A site that mixes exposed aromatic and aliphatic side chains with histidines and acidic groups poses a problem of balance: a binder has to cover the greasy surface without stranding polar atoms away from water. Here that site spans helices and loops of a flavodoxin-like domain-containing protein from Thermoprotei, and the binder is a nanobody. Every structure and effect on binding below comes from computation, not experiment.

Target sequence: MPKLKKIILVTATHHPYHNLWSKLAEEIASKHNVELEVKHEDYVFLIEHGDTDEYGMAWVPQILAEFDDGTIKVLLSQLPLNEALQPDAEKAIEIMTEKIKKYEGKS

Starting nanobody: EVQLVESGGGLVQPGGSLTLSCAASGFTISDLIMAWYRQAPGKKRELVAFILSSGKAYYMDSVKGRFTISRDNAKNSVYLQMNSLRAEDTAVYYCAAYQSFGTLLSWGQGTLVTVSS

A model of the two together, with the target as the first chain:
């Protein structure tokens, strides 16, 4: 059964939400007791492993999970919003947690 | 009105070279990611190469080593130098502009490149 090995954040330090994405990545990595790897503007990595638009272009930031079987899955590629149209950090953590549960135990 | 206008397409023999240009008007490209796409008959539009506002360039495997993307912010233009052309490079080539961090803003109208003996 694959187990979470590390969290990967691909980001840009000048992105308006860079600090929030960094905090979310740190929180999910800490919650699961795994390391956090940070990549800066690694669009090639995201074209291969991340979410892309319908034409194949990737965007930053994204948070991904690497599992011990070598698979890499997207945990978060867009910030969820609350009813006031502001980023919802608690929901972001819930989304990533549920995706990790879904991916663990799959072969 | 914002526009991207491609030019420089044409008929070329296999092994030949061609330079495409994309001129932007109505907006400034200096802070944008600029990209080239292509669409062959009966196929979906595919990413070819892109260049960050910093000037860092990226290439899909099918064109790596043969194509070079560049930008000239003073002329508000992007270029695609295509070398060692093959029949499978035949397509309509499109310029695209993206906001920093990867949000699509605009497409050009396309320019046809035909590689044929």
């Amino acid at each position: 059964m694959p187990k979470l090995k590390k969290i990967i954040l691909v980001t840009a330090t000048h992105h308006p939400y860079h600090n929030l994405w960094s905090k979310l990545a740190e929180e999910i990595a800490s919650k699961h007791n795994v390391e956090l790897e940070v990549k800066h503007e690694d669009y090639v990595f995201l074209i291969e492993h991340g979410d892309t638009d319908e034409y194949g272009m990737a965007w930053v930031p994204q948070i991904l999970a690497e599992f011990d079987d070598g698979t890499i899955k997207v945990l978060l590629s867009q910030l969820p919003l609350n009813e006031a149209l502001q980023p919802d950090a608690e929901k972001a953590i819930e989304i990533m947690t549920e995706k990790i549960k879904k991916y663990e135990g799959k072969s | 009105e914002v526009q991207l206008v491609e030019s420089g397409g044409g008929l070329v023999q296999p092994g030949g070279s061609l330079t495409l240009s994309c001129a932007a008007s109505g907006f400034t490209i200096s802070d944008l990611i600029m990209a080239w796409y292509r669409q062959a008959p009966g196929k979906k539009r595919e990413l070819v190469a892109f260049i960050l506002s910093s000037g860092k360039a990226y290439y899909m495997d099918s064109v790596k080593g043969r194509f070079t993307i560049s930008r000239d912010n003073a002329k508000n233009s992007v270029y695609l130098q295509m070398n060692s052309l093959r029949a499978e490079d035949t397509a309509v080539y499109y310029c695209a502009a993206y906001q920093s961090f990867g949000t699509l803003l605009s497409w050009g109208q396309g320019t046809l490149v035909t590689v044929s003996s």

Residues are numbered sequentially along each chain, not by an antibody scheme. At the start, the binder's I33, F50 and L52 gather around target Y43, while its L47, F50 and Y98 meet target M57. Binder Y37, L104 and W107 cover target Y55, and binder F101 reaches the target loop carrying H14, H15 and P16. Each step alters the working design, the best so far.

F50Y, in CDR2, is a predicted loss for binding. The phenylalanine touches target Y43, I47 and M57. Tyrosine keeps Y43 and adds packing and a hydrogen bond at target V44, but leaves I47 and M57, and binder L47 also loses M57. Satisfying the hydroxyl may pull the ring out of a better nonpolar setting.

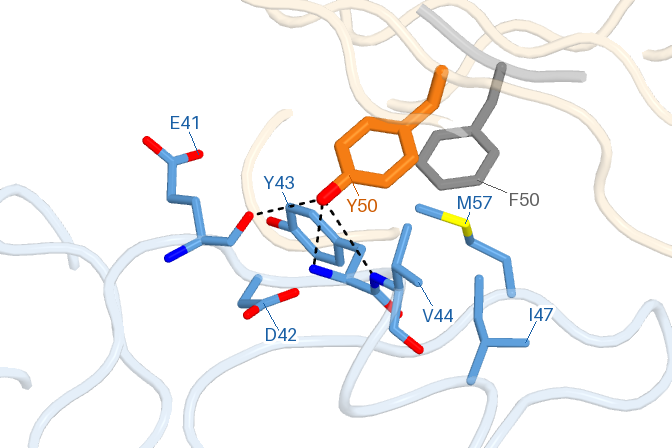
F50Y near target Y43, V44, I47 and M57, with the old side chain gray, the new one orange and target residues blue. Dashes in these pictures mark polar contacts in a single prediction; the discussion ignores those that don't recur across predictions.

Comparing G102I, in CDR3, with the working design, the predicted advantage goes to the working design. Glycine only grazes target A58 and W59, whereas isoleucine rests against target Y43, M57 and W59. However, binder I33 leaves Y43, and hydrogen bonds from binder Y98 to target D53 and from binder F101 to target V60 disappear. The added bulk seems to displace its neighbours.

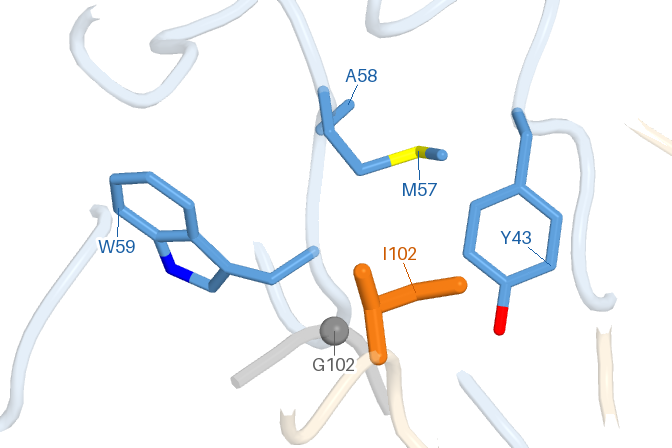
G102I beside target Y43, M57, A58 and W59.

If F50Y is made together with F101Y in CDR3, the nanobody is expected to bind worse. Binder Y50 again gives up target I47 and M57, now bonding to the backbone of target Y43 and V44. Binder Y101 keeps target H14, H15 and P16 but loses packing with A12 and V60. Since F50Y is unfavorable alone, the effect of the second hydroxyl is unclear.

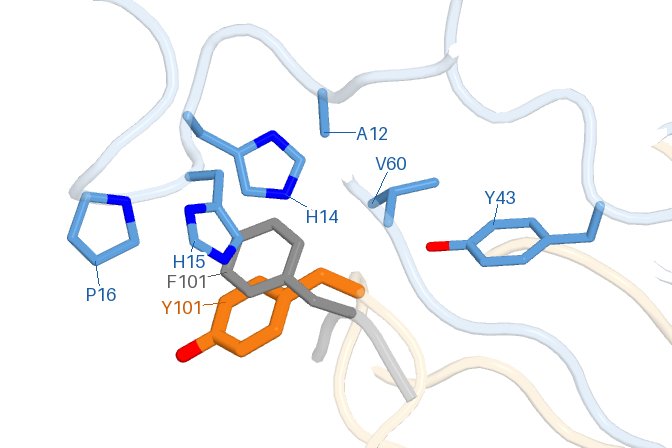
F101Y among target A12, H14, H15, P16 and V60.

L52Y in CDR2, paired with F101S, is a large predicted loss for binding. The variant cannot be placed reliably, so its contacts are unknown. Serine removes the ring that lies against the target's histidine loop, and tyrosine may crowd target Y43 where leucine fits. Either could be responsible.

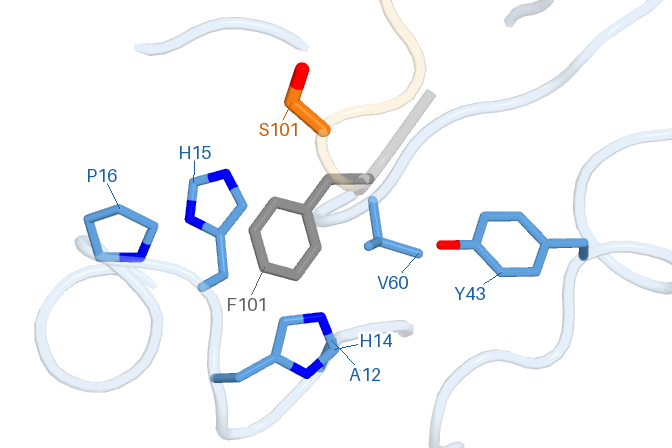
F101S with target A12, H14, H15, P16 and V60.

Y58M in CDR2 plus F101W, set against the working design, gives the variant the predicted advantage. Methionine surrenders the tyrosine's hydrogen bond to the backbone of target E41, keeps target V44 and adds Y43. Tryptophan retains target H15, P16 and the backbone bond to V60, though not the packing with A12, H14 and V60. Binder S100 gains hydrogen bonds to target H14. A flexible chain may suit the helix and a broad ring the loop, but the step does not separate them. Both changes are kept.

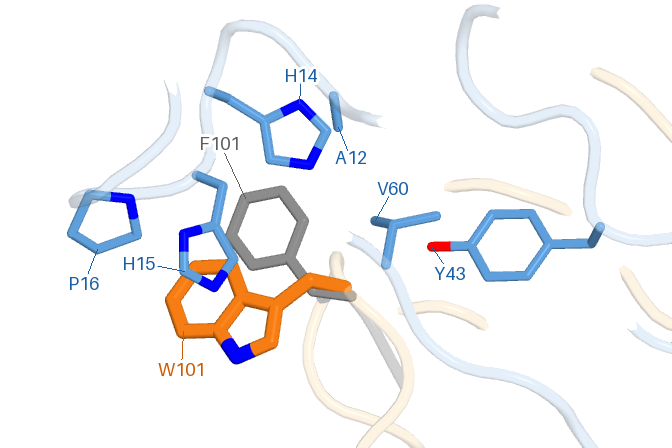
F101W alongside target H14, H15, P16 and V60.

With L32N in CDR1 and S100P in CDR3, the nanobody is predicted to bind better. Position 32 has no lasting target contact before or after, and proline drops the serine's hydrogen bonds to target H14 and Y43. Binder W101 gains packing with target A12 and H14 while losing its backbone bond to V60. Proline may stiffen CDR3 in a useful shape, though neither change can be credited alone. Both join the working design.

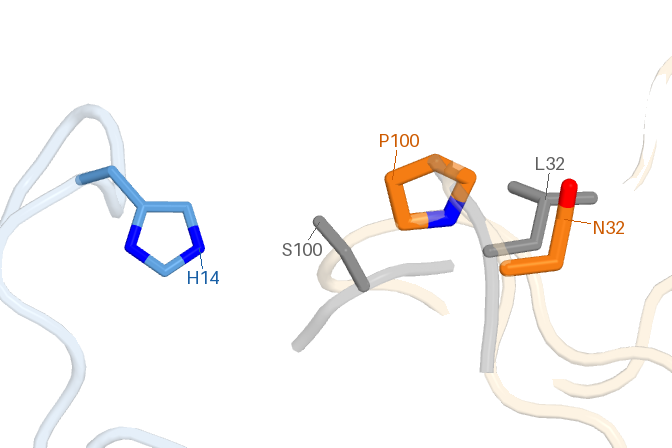
S100P and L32N, shown with target H14.

A35E, in CDR1, is a large loss for computed binding. Alanine only brushes target M57, while glutamate presses against it, as binder I33 now does, and binder W101 regains its bond to target V60. These added contacts do not explain the result. A likely cost is burying a charge beside a nonpolar side chain.

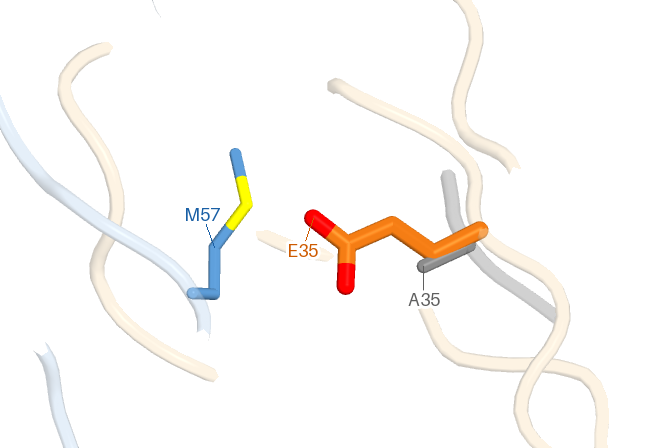
A35E next to target M57.

L52Y with M58L versus the working design comes out heavily in the working design's favor in the prediction. Beforehand, binder L52 touches target E41 and Y43, and binder M58 touches target Y43 and V44. Afterwards no dependable arrangement emerges. Both variants with Y52 behave this way, which casts suspicion on the larger ring without isolating it.

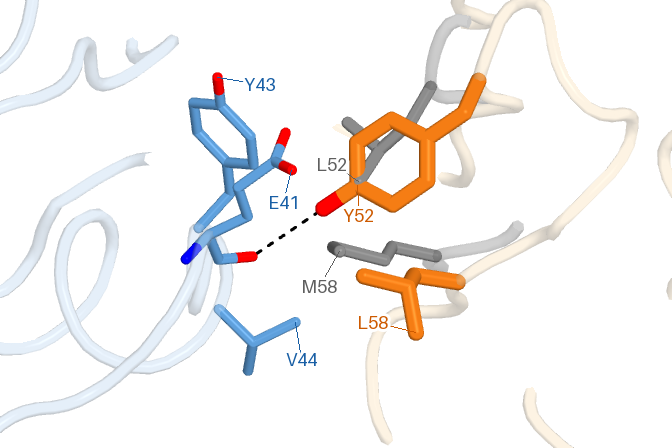
L52Y and M58L near target E41, Y43 and V44.

If M58N and the CDR3 change Y98F are made, binding is expected to be far weaker. Asparagine keeps target V44 but no longer reaches Y43. Phenylalanine stays on target M57 but lacks the hydroxyl that bonds to target D53. Binder M60 also leaves target I47, and binder W101 trades target A12 for hydrogen bonds to H14 and V60. Poorer cover of the helix may contribute, as may the change at 98.

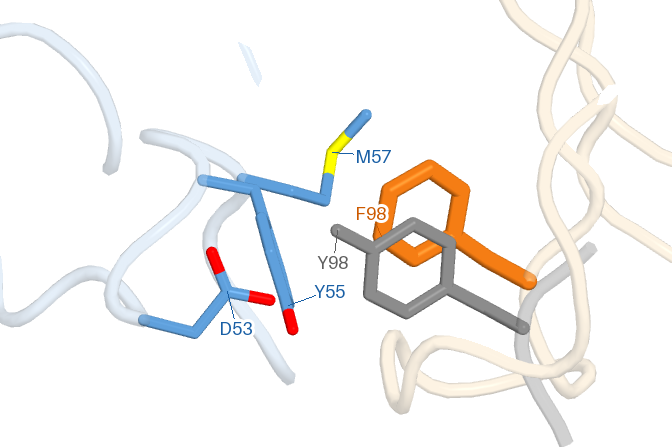
Y98F beside target D53, Y55 and M57.

Y98R alone is a large predicted loss for binding. Arginine replaces the hydrogen bond to target D53 with a salt bridge and still lies against target M57. Binder R45 and L47 gain contacts with target Y55, while binder W101 loses target A12. The contacts offer little explanation, but the salt bridge may not repay the cost of taking water from a flexible, charged side chain.

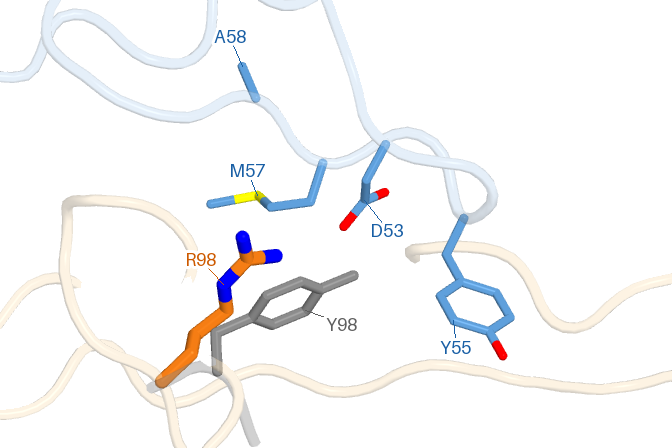
Y98R with target D53, Y55, M57 and A58.

Between W101H and the working design, the working design has a wide predicted advantage. Tryptophan spans target A12, H14, H15, P16 and V60, whereas histidine keeps only the packing with H15 and forms the backbone bond to V60. The smaller, more polar ring probably covers too little of this surface.

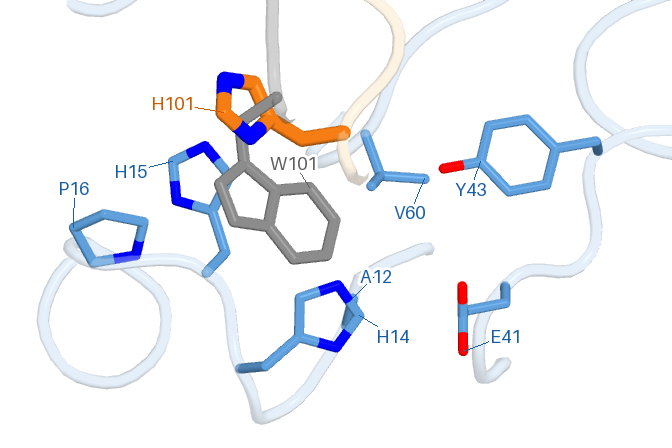
W101H among target A12, H14, H15, P16 and V60.

If I33Y is made in CDR1, the nanobody is predicted to bind far worse. Tyrosine preserves the contact with target Y43 and adds a hydrogen bond to target E41. In exchange, binder L52, Y98 and W101 lose their contacts with target E41, D53 and A12, respectively. Such scattered losses suggest that the ring shifts how the whole nanobody sits.

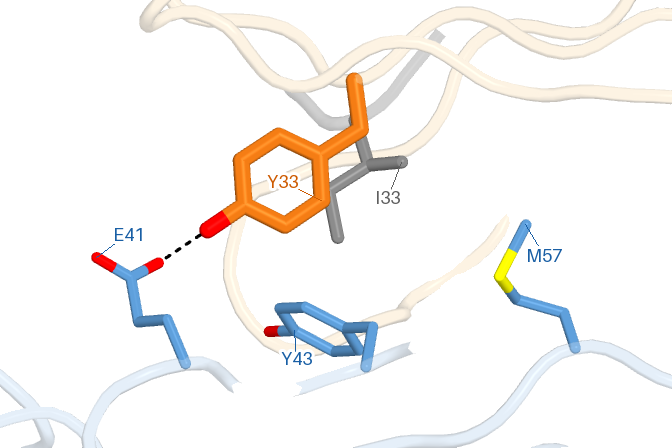
I33Y near target E41, Y43 and M57.

Q99D, in CDR3, is a predicted gain for binding. Neither side chain holds a steady contact with the target. Binder W101 gains a hydrogen bond to target H14 and its backbone bond to V60 while releasing A12, and binder Y98 loses its bond to target D53. The benefit is presumably indirect, perhaps through the shape of the loop. D99 is carried forward.

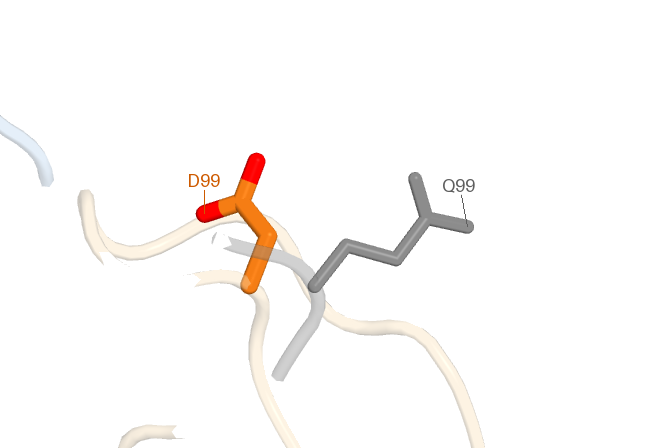
Q99D, with no target residue close enough to be drawn.

L52K with G102F, weighed against the working design, leaves the working design far ahead in predicted binding. No trustworthy model of the complex results. Lysine puts a charge where leucine meets target E41 and Y43, and phenylalanine adds a ring where glycine skims target Y43, M57, A58 and W59. Crowding would agree with G102I, but the lysine may also matter.

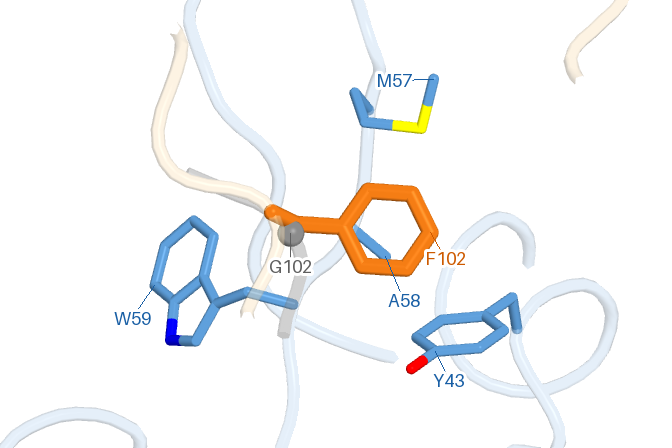
G102F beside target Y43, M57, A58 and W59.

With G102P, the nanobody is expected to bind much more weakly. Proline turns the glycine's light touch on target W59 into firm contact, but binder W101 loses its hydrogen bond to target H14 and its packing with V60. This position seems to need the small size or backbone freedom of glycine to seat the adjacent ring.

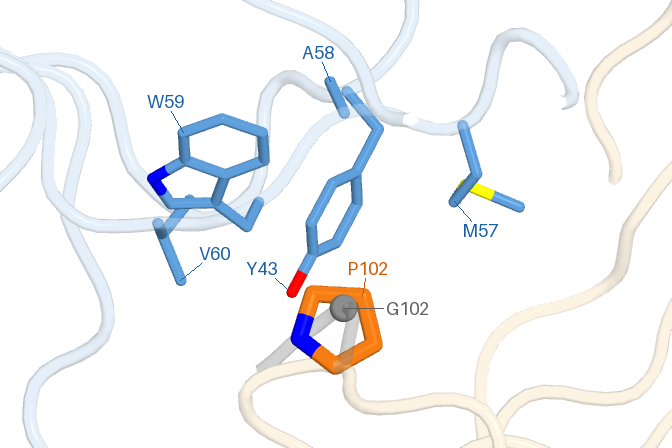
G102P with target M57, A58, W59 and V60.

M58L combined with P100V is a large loss for modelled binding. Leucine holds target V44 but misses Y43, just as asparagine does. Valine engages target H14 and bonds through its backbone to Y43, both of which proline hardly reaches. Losing the reach of methionine or the rigidity of proline could outweigh those additions.

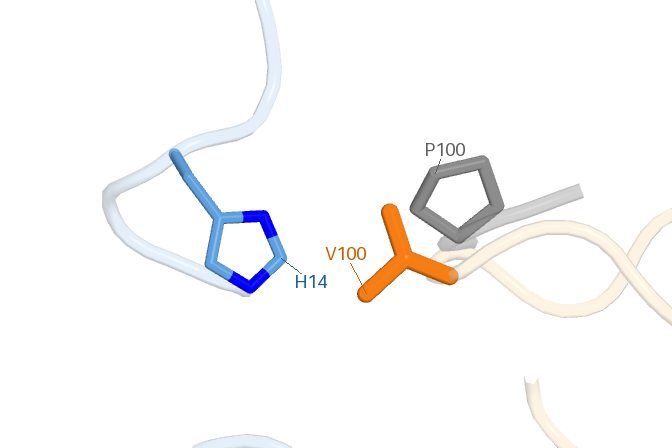
P100V next to target H14.

F50L versus the working design is a predicted tie. Leucine keeps target M57 but gives up Y43 and I47, and binder L47 loses target M57. Since tyrosine is unfavorable here and leucine is tolerated, nonpolar character may matter more than the full set of contacts. F50 stays.

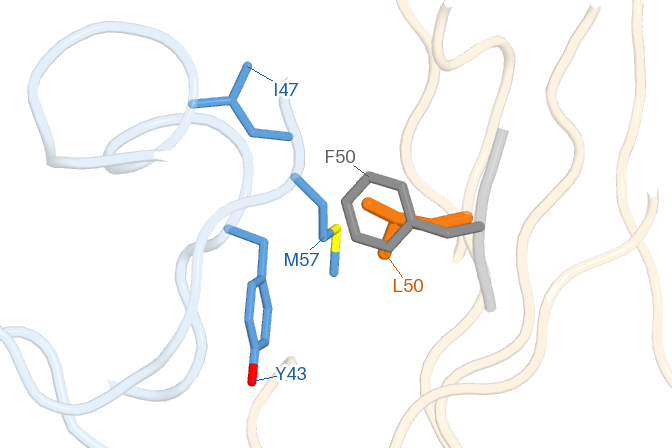
F50L near target Y43, I47 and M57.

The best design overall carries L32N, Y58M, Q99D, S100P and F101W. It is predicted to bind far better than the starting nanobody, with a confidently modelled interface.

Final sequence: EVQLVESGGGLVQPGGSLTLSCAASGFTISDNIMAWYRQAPGKKRELVAFILSSGKAMYMDSVKGRFTISRDNAKNSVYLQMNSLRAEDTAVYYCAAYDPWGTLLSWGQGTLVTVSS

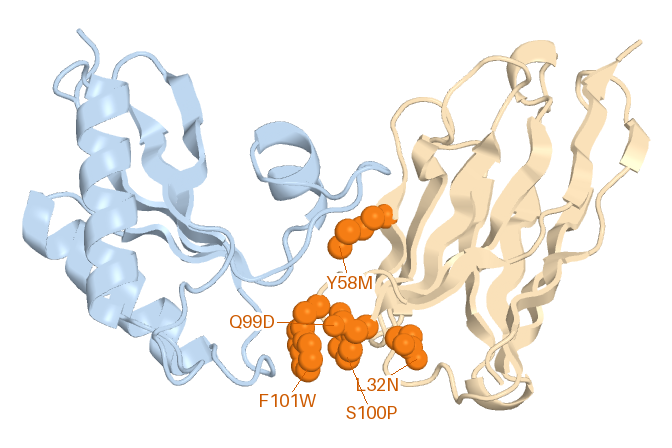
The final complex, with the target pale blue, the binder pale orange and side chains that differ from the start as orange spheres.

Against this target, the predictions favor a largely nonpolar binding face. Binder I33, F50, L52 and M58 surround target Y43, and binder L47, F50 and Y98 cover target M57, with leucine an acceptable substitute at 50. Binder Y37, L104 and W107 cover target Y55, although no step tests them. In CDR3, the predictions favor a broad aromatic ring at 101 against the target's histidine loop and V60, glycine at 102, and aspartate over glutamine at 99. Tyrosine is preferred to arginine at 98, even though its hydrogen bond appears dispensable. The gains with M58 and W101, and with N32 and P100, are seen only as pairs.

The predictions disfavor glutamate at binder position 35, tyrosine at 33 or 50, a small polar ring at 101 and added bulk at 102. Tyrosine or lysine at 52 and leucine or asparagine at 58 are suspect, though never tested alone. A new hydrogen bond or salt bridge is not enough to improve predicted binding here, so it should be weighed against the packing it disturbs.